Interviewer: The target is a transcriptional repressor from the Microgenomates group: MTKIGIRYTKPRKLVFEALAHYSKPVSVAEINYYLKNKIDLSSIYRTLELMKKSNIAEETEFGDGKKRYELISEKGHHHHLICENCGDIEDIKMKEDELLNKVKTKSKFAIKKHKLEFFGLCPNCQ

The starting minibinder is: NNAEEAERIIDNFLREIDRAIDEGAPKSAIEAIMEKYKEKMKTKGPDHRQFFRLLLFEVREWLKAQ

Predicted starting complex, target first:
Amino acid sequence: MTKIGIRYTKPRKLVFEALAHYSKPVSVAEINYYLKNKIDLSSIYRTLELMKKSNIAEETEFGDGKKRYELISEKGHHHHLICENCGDIEDIKMKEDELLNKVKTKSKFAIKKHKLEFFGLCPNCQ
Amino acid sequence: NNAEEAERIIDNFLREIDRAIDEGAPKSAIEAIMEKYKEKMKTKGPDHRQFFRLLLFEVREWLKAQ
């Protein structure tokens, strides 16, 4: 019988560790760079797909055509500041209770998630 | 320390799952192992709990394919 334990979990552990190392959404190229080619690109893509299906990671696109990935945080909401000149991304944690409460007074939706990004210029591009 | 304990718990989970599969255990026995280790992981750090959730998802997908 094929074991599903340690052999099948190594790419999962490596990709998970790569995402946990970064504090911002990262591309496959950045994941591969961190892992120093320990696993091939196809294994990285398959693992990211698994992590998306399991709601462990989120895929995001910020208008530059590059897909980026980050671990879904259970402790807080992450929002991104994107530099329109150089593409730099900064992660920022915000408490949004007041915003969400305002939305809930106007709708009976069971809100499951939201997205909020900010676009501008990083300090180096000012 | 707590991080080393969490990694040992995860390793033990995987070994117990592998053994159950090798022995042809019923799905209910595999699910019982999953519940036992969910309890053991409750007090561990968020990164280890999140990685464990990924492993649980994988075992569940394997169970569906049987």

Designer: Every structure and effect on binding here is a computed prediction, not a measurement.

Interviewer: What does the first round's edit, binder Phe51 to Trp, do?

Designer: Phe51, on the binder's third helix, rests against target Arg12, Lys13 and Phe16. The edit is predicted to be damaging, so Phe stays. No reliable binding arrangement emerges, and a poor fit for the larger ring in this starting design is only a guess.

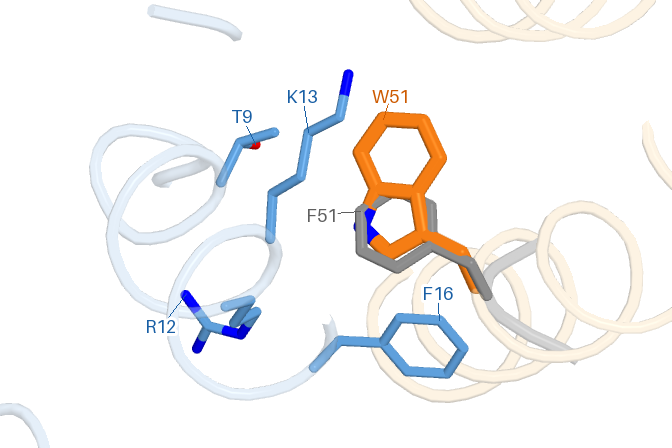
Binder Phe51 to Trp, with the old side chain gray, the new one orange, and target Thr9, Arg12, Lys13 and Phe16 blue. Only one of the repeated predictions is pictured each time, with dashes for its possible hydrogen bonds; some don't hold up in repeat predictions, and the text doesn't count them.

Interviewer: And binder Leu54 to Phe?

Designer: One turn along, Leu54 nestles among target Arg12, Leu50, Met51 and Ile56. This too is predicted to be damaging and is dropped. The binder's placement becomes uncertain, so there are no contacts to explain why.

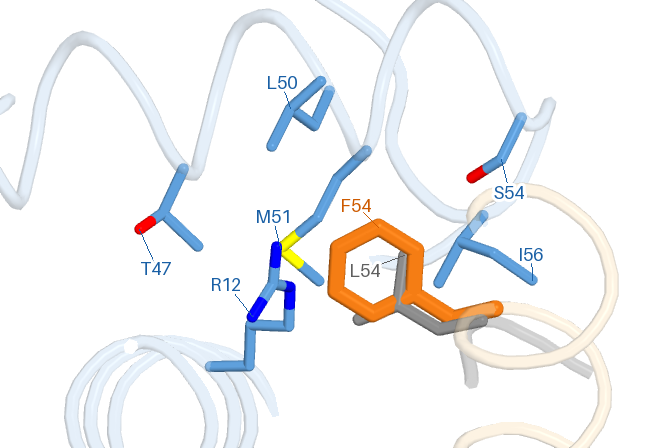
Binder Leu54 to Phe, among target Arg12, Leu50, Met51 and Ile56.

Interviewer: What about binder Phe57 to Gln?

Designer: Further down that helix, Phe57 covers target Leu50, Lys53 and Ser54. A damaging effect is predicted, and Phe remains. The complex is again unsettled; perhaps a flexible amide cannot replace the ring's broad nonpolar face.

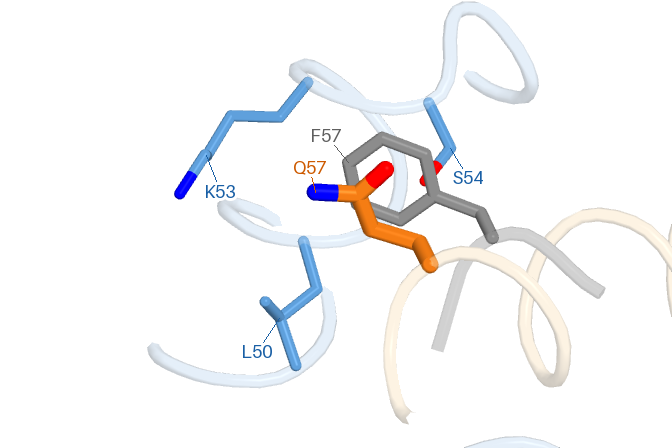
Binder Phe57 to Gln, beside target Leu50, Lys53 and Ser54.

Interviewer: Suppose the edit is Phe57 to His, over that same patch?

Designer: His is also predicted to be damaging and is set aside. No dependable structure results, but its ring may be too small and polar.

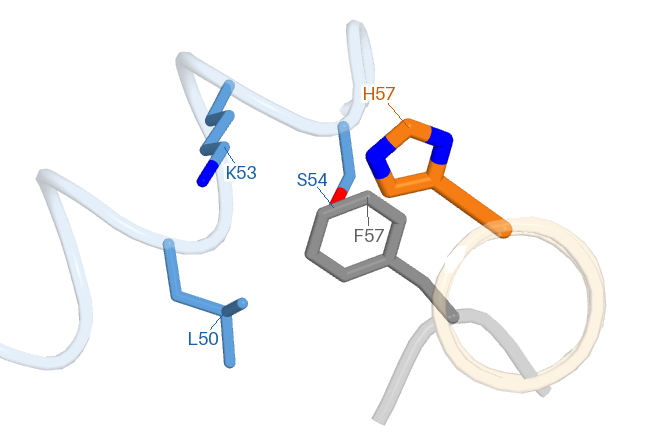
Binder Phe57 to His, beside target Leu50, Lys53 and Ser54.

Interviewer: How does binder Phe51 to His fare?

Designer: Replacing the ring that meets target Arg12, Lys13 and Phe16 is predicted to be damaging, leaving the starting design as the current lead. The binder finds no clear position, possibly because His offers less hydrophobic surface.

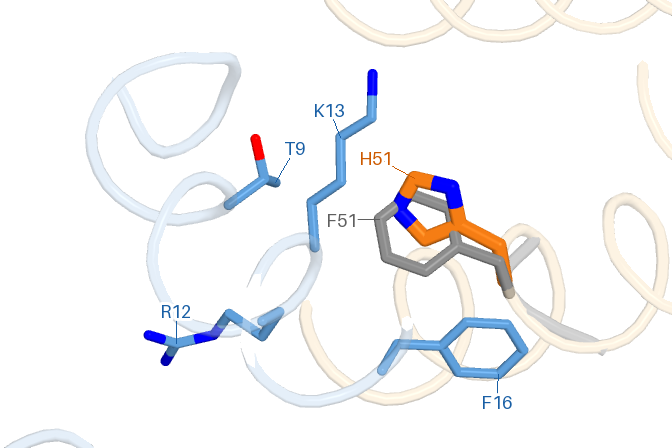
Binder Phe51 to His, overlaid on the earlier design's pose near target Arg12, Lys13 and Phe16.

Interviewer: What happens with binder Asp47 to Leu?

Designer: Asp47, early in the third helix, lies against target Phe16. The edit is predicted to be highly advantageous and enters the current lead. Leu keeps that contact and reaches target Ala20. A carboxylate is costly to pull out of water, so a hydrocarbon probably suits this nonpolar patch much better.

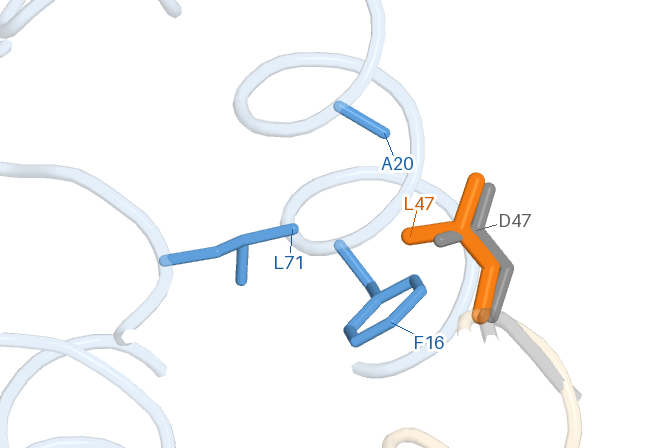
Binder Asp47 to Leu, near target Phe16, Ala20 and Leu71.

Interviewer: And binder Gln50 to Leu?

Designer: Gln50 touches target Phe16 and Ile56 and hydrogen-bonds to the target backbone at Ile56 and Ile72. Leu is predicted to be advantageous and is carried forward. It retains the packing and adds target Leu71 and Ile72. The hydrogen bonds go, as does binder Arg53's salt bridge to target Glu74, but the wider hydrophobic contact seems to outweigh them.

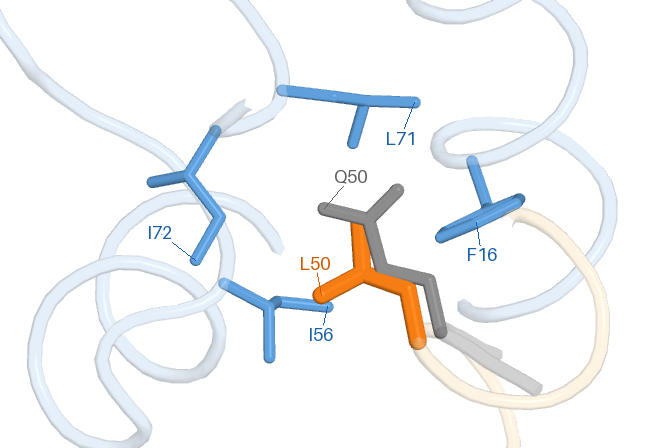
Binder Gln50 to Leu, among target Phe16, Ile56, Leu71 and Ile72.

Interviewer: What about binder Val59 to Phe?

Designer: Val59, late in the third helix, only grazes target Ile4 and Ile6. Phe is predicted to be damaging, so Val stays. The ring finds no lasting contact, while binder Leu14 loses target Ile6 and binder Asp22 loses its salt bridge to target Lys3. The bulk may displace this target loop.

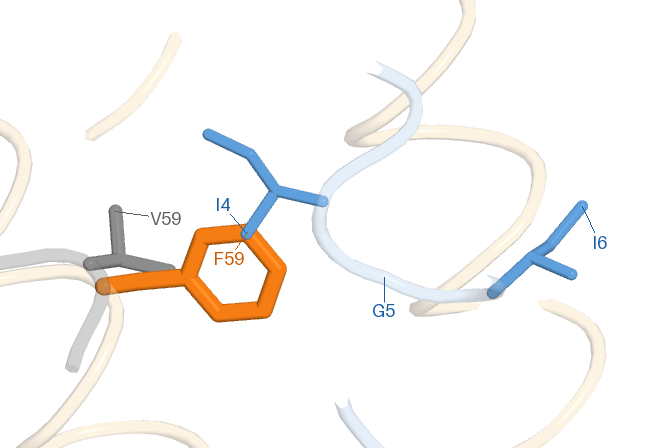
Binder Val59 to Phe, near target Ile4, Gly5 and Ile6.

Interviewer: How does binder Leu54 to Phe behave in the current lead?

Designer: Leu54 still sits among target Arg12, Leu50, Met51 and Ile56. Now Phe is predicted to be tolerated, with no real change, and is not adopted. It keeps those neighbours, though binder Phe57 and Glu58 lose touch with target Leu50. Perhaps the two added leucines anchor the helix enough to accommodate it.

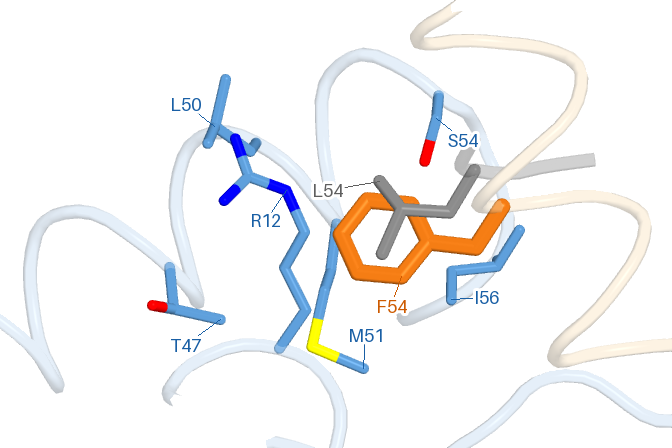
Binder Leu54 to Phe, surrounded by target Arg12, Leu50, Met51 and Ile56.

Interviewer: This round combines binder Arg15 to Ala, Thr43 to Asp and Leu50 to Gln. What follows?

Designer: Arg15, in the first helix, and Thr43, in a loop, make no consistent target contact, while binder Leu50 meets target Phe16, Ile56, Leu71 and Ile72. The set is predicted to be damaging and is discarded. Ala15 and Asp43 remain off the interface. Gln regains its backbone hydrogen bonds and binder Arg53 its salt bridge, but packing against target Leu71 and Ile72 disappears. That loss is the likely cause, since it reverses an edit already seen alone.

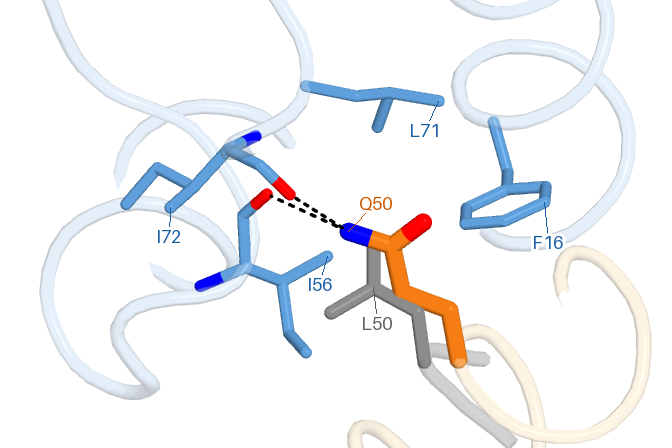
Binder Leu50 to Gln, among target Phe16, Ile56, Leu71 and Ile72.

Interviewer: What about binder Glu7 to Gln, Leu47 to Phe and Phe57 to Tyr?

Designer: Glu7, in the first helix, brushes target Lys13; Leu47 meets target Phe16 and Ala20; Phe57 covers target Leu50, Lys53 and Ser54. Together the edits are predicted to be severely damaging, and none is kept. Each new residue has the same partners, so the contacts neither explain the drop nor single out an edit.

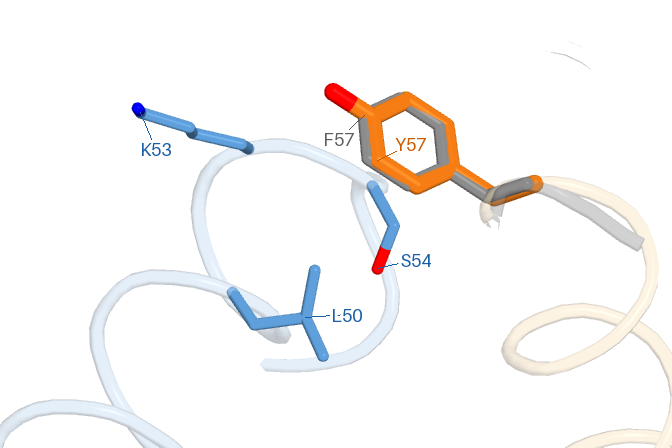
Binder Phe57 to Tyr, beside target Leu50, Lys53 and Ser54.

Interviewer: And binder Phe51 to Trp, Leu54 to Phe and Glu58 to Leu?

Designer: Phe51 touches target Arg12, Lys13 and Phe16, and Leu54 touches target Arg12, Leu50, Met51 and Ile56. Glu58 lies against target Ile6, Arg12 and Leu50, forming a salt bridge with the arginine. The combination is predicted to be advantageous and becomes the current lead.

Both rings keep their predecessors' partners, while Leu58 touches only target Arg12, without the bridge. Binder Asp22 also loses target Lys3, and binder Phe57 loses target Leu50. The new side chains may enclose the arginine's hydrocarbon stem better, but no single edit can take the credit.

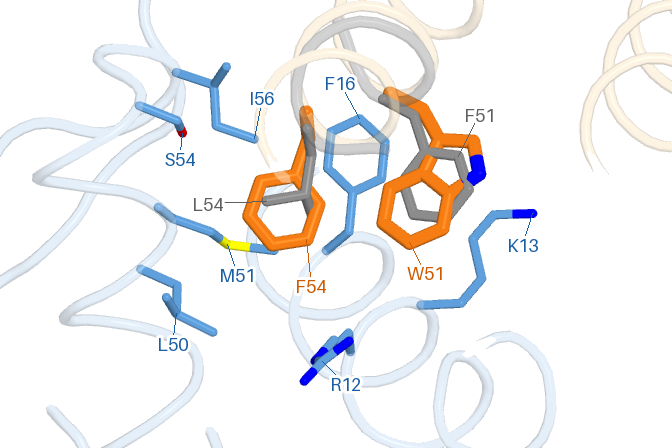
Binder Leu54 to Phe and Phe51 to Trp, against target Arg12, Lys13, Phe16, Leu50, Met51 and Ile56.

Interviewer: What does binder Asp18 to Val do?

Designer: Asp18, in the first helix, skims target Lys3 and Ile6. Val is predicted to be tolerated, without a gain, so Asp stays. Val lightly touches target Ile6 and Arg7. Binder Asp22 pairs with target Arg7 and binder Val59 meets target Ile6, but binder Leu58 leaves target Arg12. These shifts may cancel out.

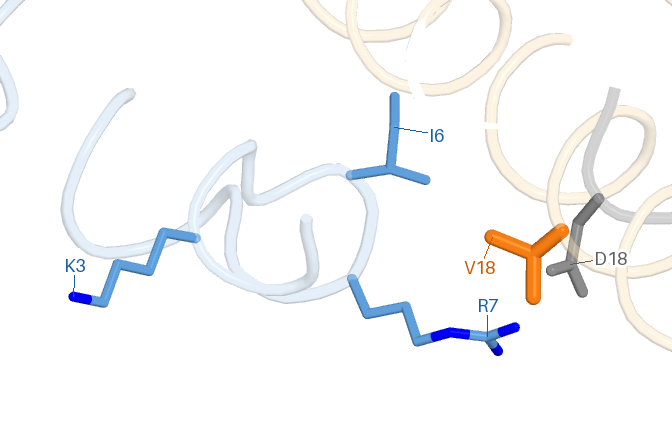
Binder Asp18 to Val, near target Lys3, Ile6 and Arg7.

Interviewer: And binder Phe57 to Tyr by itself?

Designer: Phe57 now rests on target Lys53 and Ser54. The predicted effect is neutral, leaving the current lead unchanged. Tyr holds both contacts, probably because it preserves the six-membered ring that Gln and His lack.

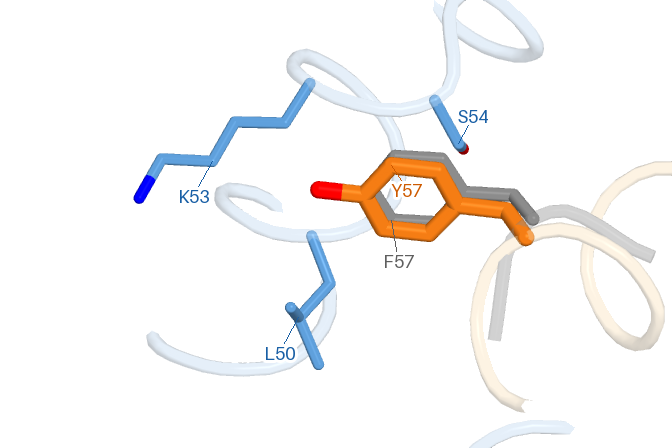
Binder Phe57 to Tyr, alongside target Leu50, Lys53 and Ser54.

Interviewer: How about binder Leu14 to Tyr, Arg49 to His and Phe54 to Tyr?

Designer: Leu14 touches target Ile6, Arg49 forms a salt bridge with target Glu74, and Phe54 sits among target Arg12, Leu50, Met51 and Ile56. This round is predicted to be strongly damaging and is dropped. Tyr14 adds a hydrogen bond to target Thr9 and Tyr54 keeps the same neighbours, but His49 disengages. Binder Leu50 and Leu58 also lose target Ile72 and Arg12, respectively. The broken bridge or a hydroxyl in a greasy pocket could be responsible, though neither is isolated.

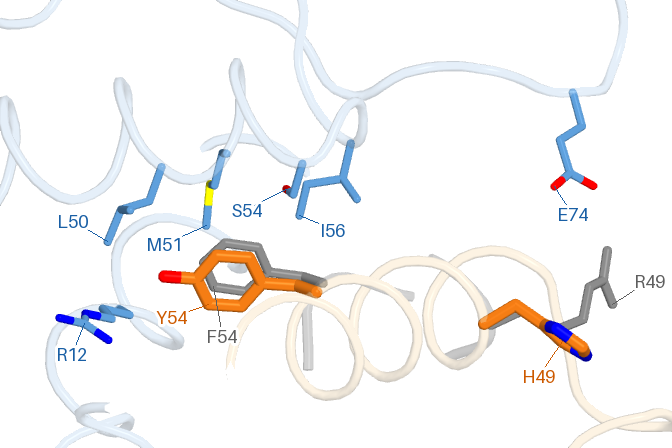
Binder Phe54 to Tyr and Arg49 to His, with target Arg12, Leu50, Met51, Ile56 and Glu74.

Interviewer: What happens with binder Trp51 to Glu?

Designer: Trp51 spans target Arg12, Lys13 and Phe16. Glu is predicted to be damaging, so Trp remains. Only the Phe16 contact survives, although binder Asp22 regains its bridge to target Lys3. Despite the nearby positive charges, this site seems to prefer a broad ring to an acid.

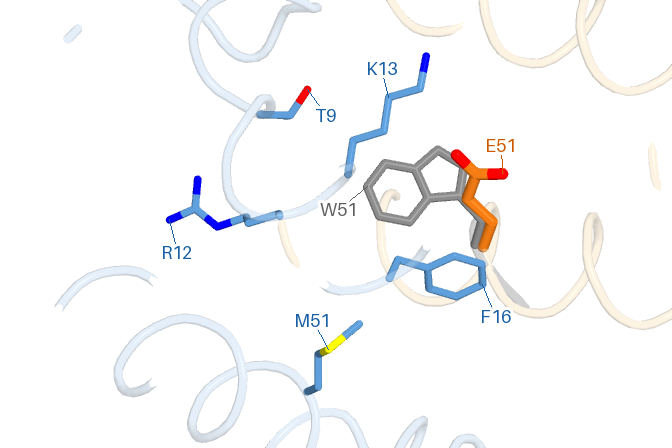
Binder Trp51 to Glu, near target Arg12, Lys13 and Phe16.

Interviewer: And binder Leu50 to Trp?

Designer: The leucine fits between target Phe16, Ile56, Leu71 and Ile72. A damaging effect is predicted, and Leu stays. Trp trades target Leu71 for Glu74 and hydrogen-bonds to the backbone of target Ile72, while binder Arg53 loses its bond to the backbone of target Asn55. The ring may be too large to sit as Leu does.

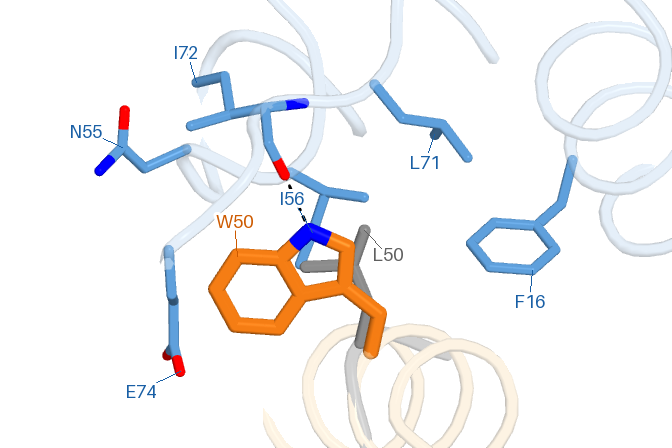
Binder Leu50 to Trp, among target Phe16, Asn55, Ile56, Leu71, Ile72 and Glu74.

Interviewer: Which design comes out best overall?

Designer: The binder carrying Asp47 to Leu, Gln50 to Leu, Phe51 to Trp, Leu54 to Phe and Glu58 to Leu. Its interface is confidently modelled and predicted to be far better than the starting one: NNAEEAERIIDNFLREIDRAIDEGAPKSAIEAIMEKYKEKMKTKGPLHRLWFRFLLFLVREWLKAQ

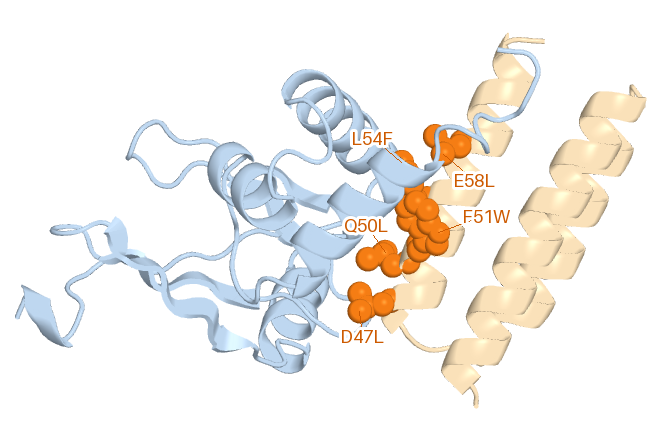
The whole final complex, with the target pale blue, the binder pale orange and side chains that differ from the start as orange spheres.

Interviewer: So what does this target want from a binder?

Designer: The predictions favor a largely hydrophobic face on the binder's third helix. The clearest preferences are Leu47, by target Ala20, and Leu50, among target Phe16, Ile56, Leu71 and Ile72. Binder Trp51, Phe54 and Leu58 are favored as a set around target Arg12, although either ring alone is predicted to harm the starting design. Binder position 57 suits Phe, with Tyr tolerated in the final design.

Around that core, binder Leu14, Ile17, Ile21, Val59 and Trp62 cover the target loop bearing Ile4 and Ile6. Binder Arg49 and Glu61 form salt bridges with target Glu74 and Lys53, respectively.

The predictions disfavor Asp at binder position 47, Gln or Trp at 50, His or Glu at 51, Gln or His at 57, and Phe at 59. At the centre of this interface, they favor well-fitted nonpolar contact over extra hydrogen bonds or sheer bulk.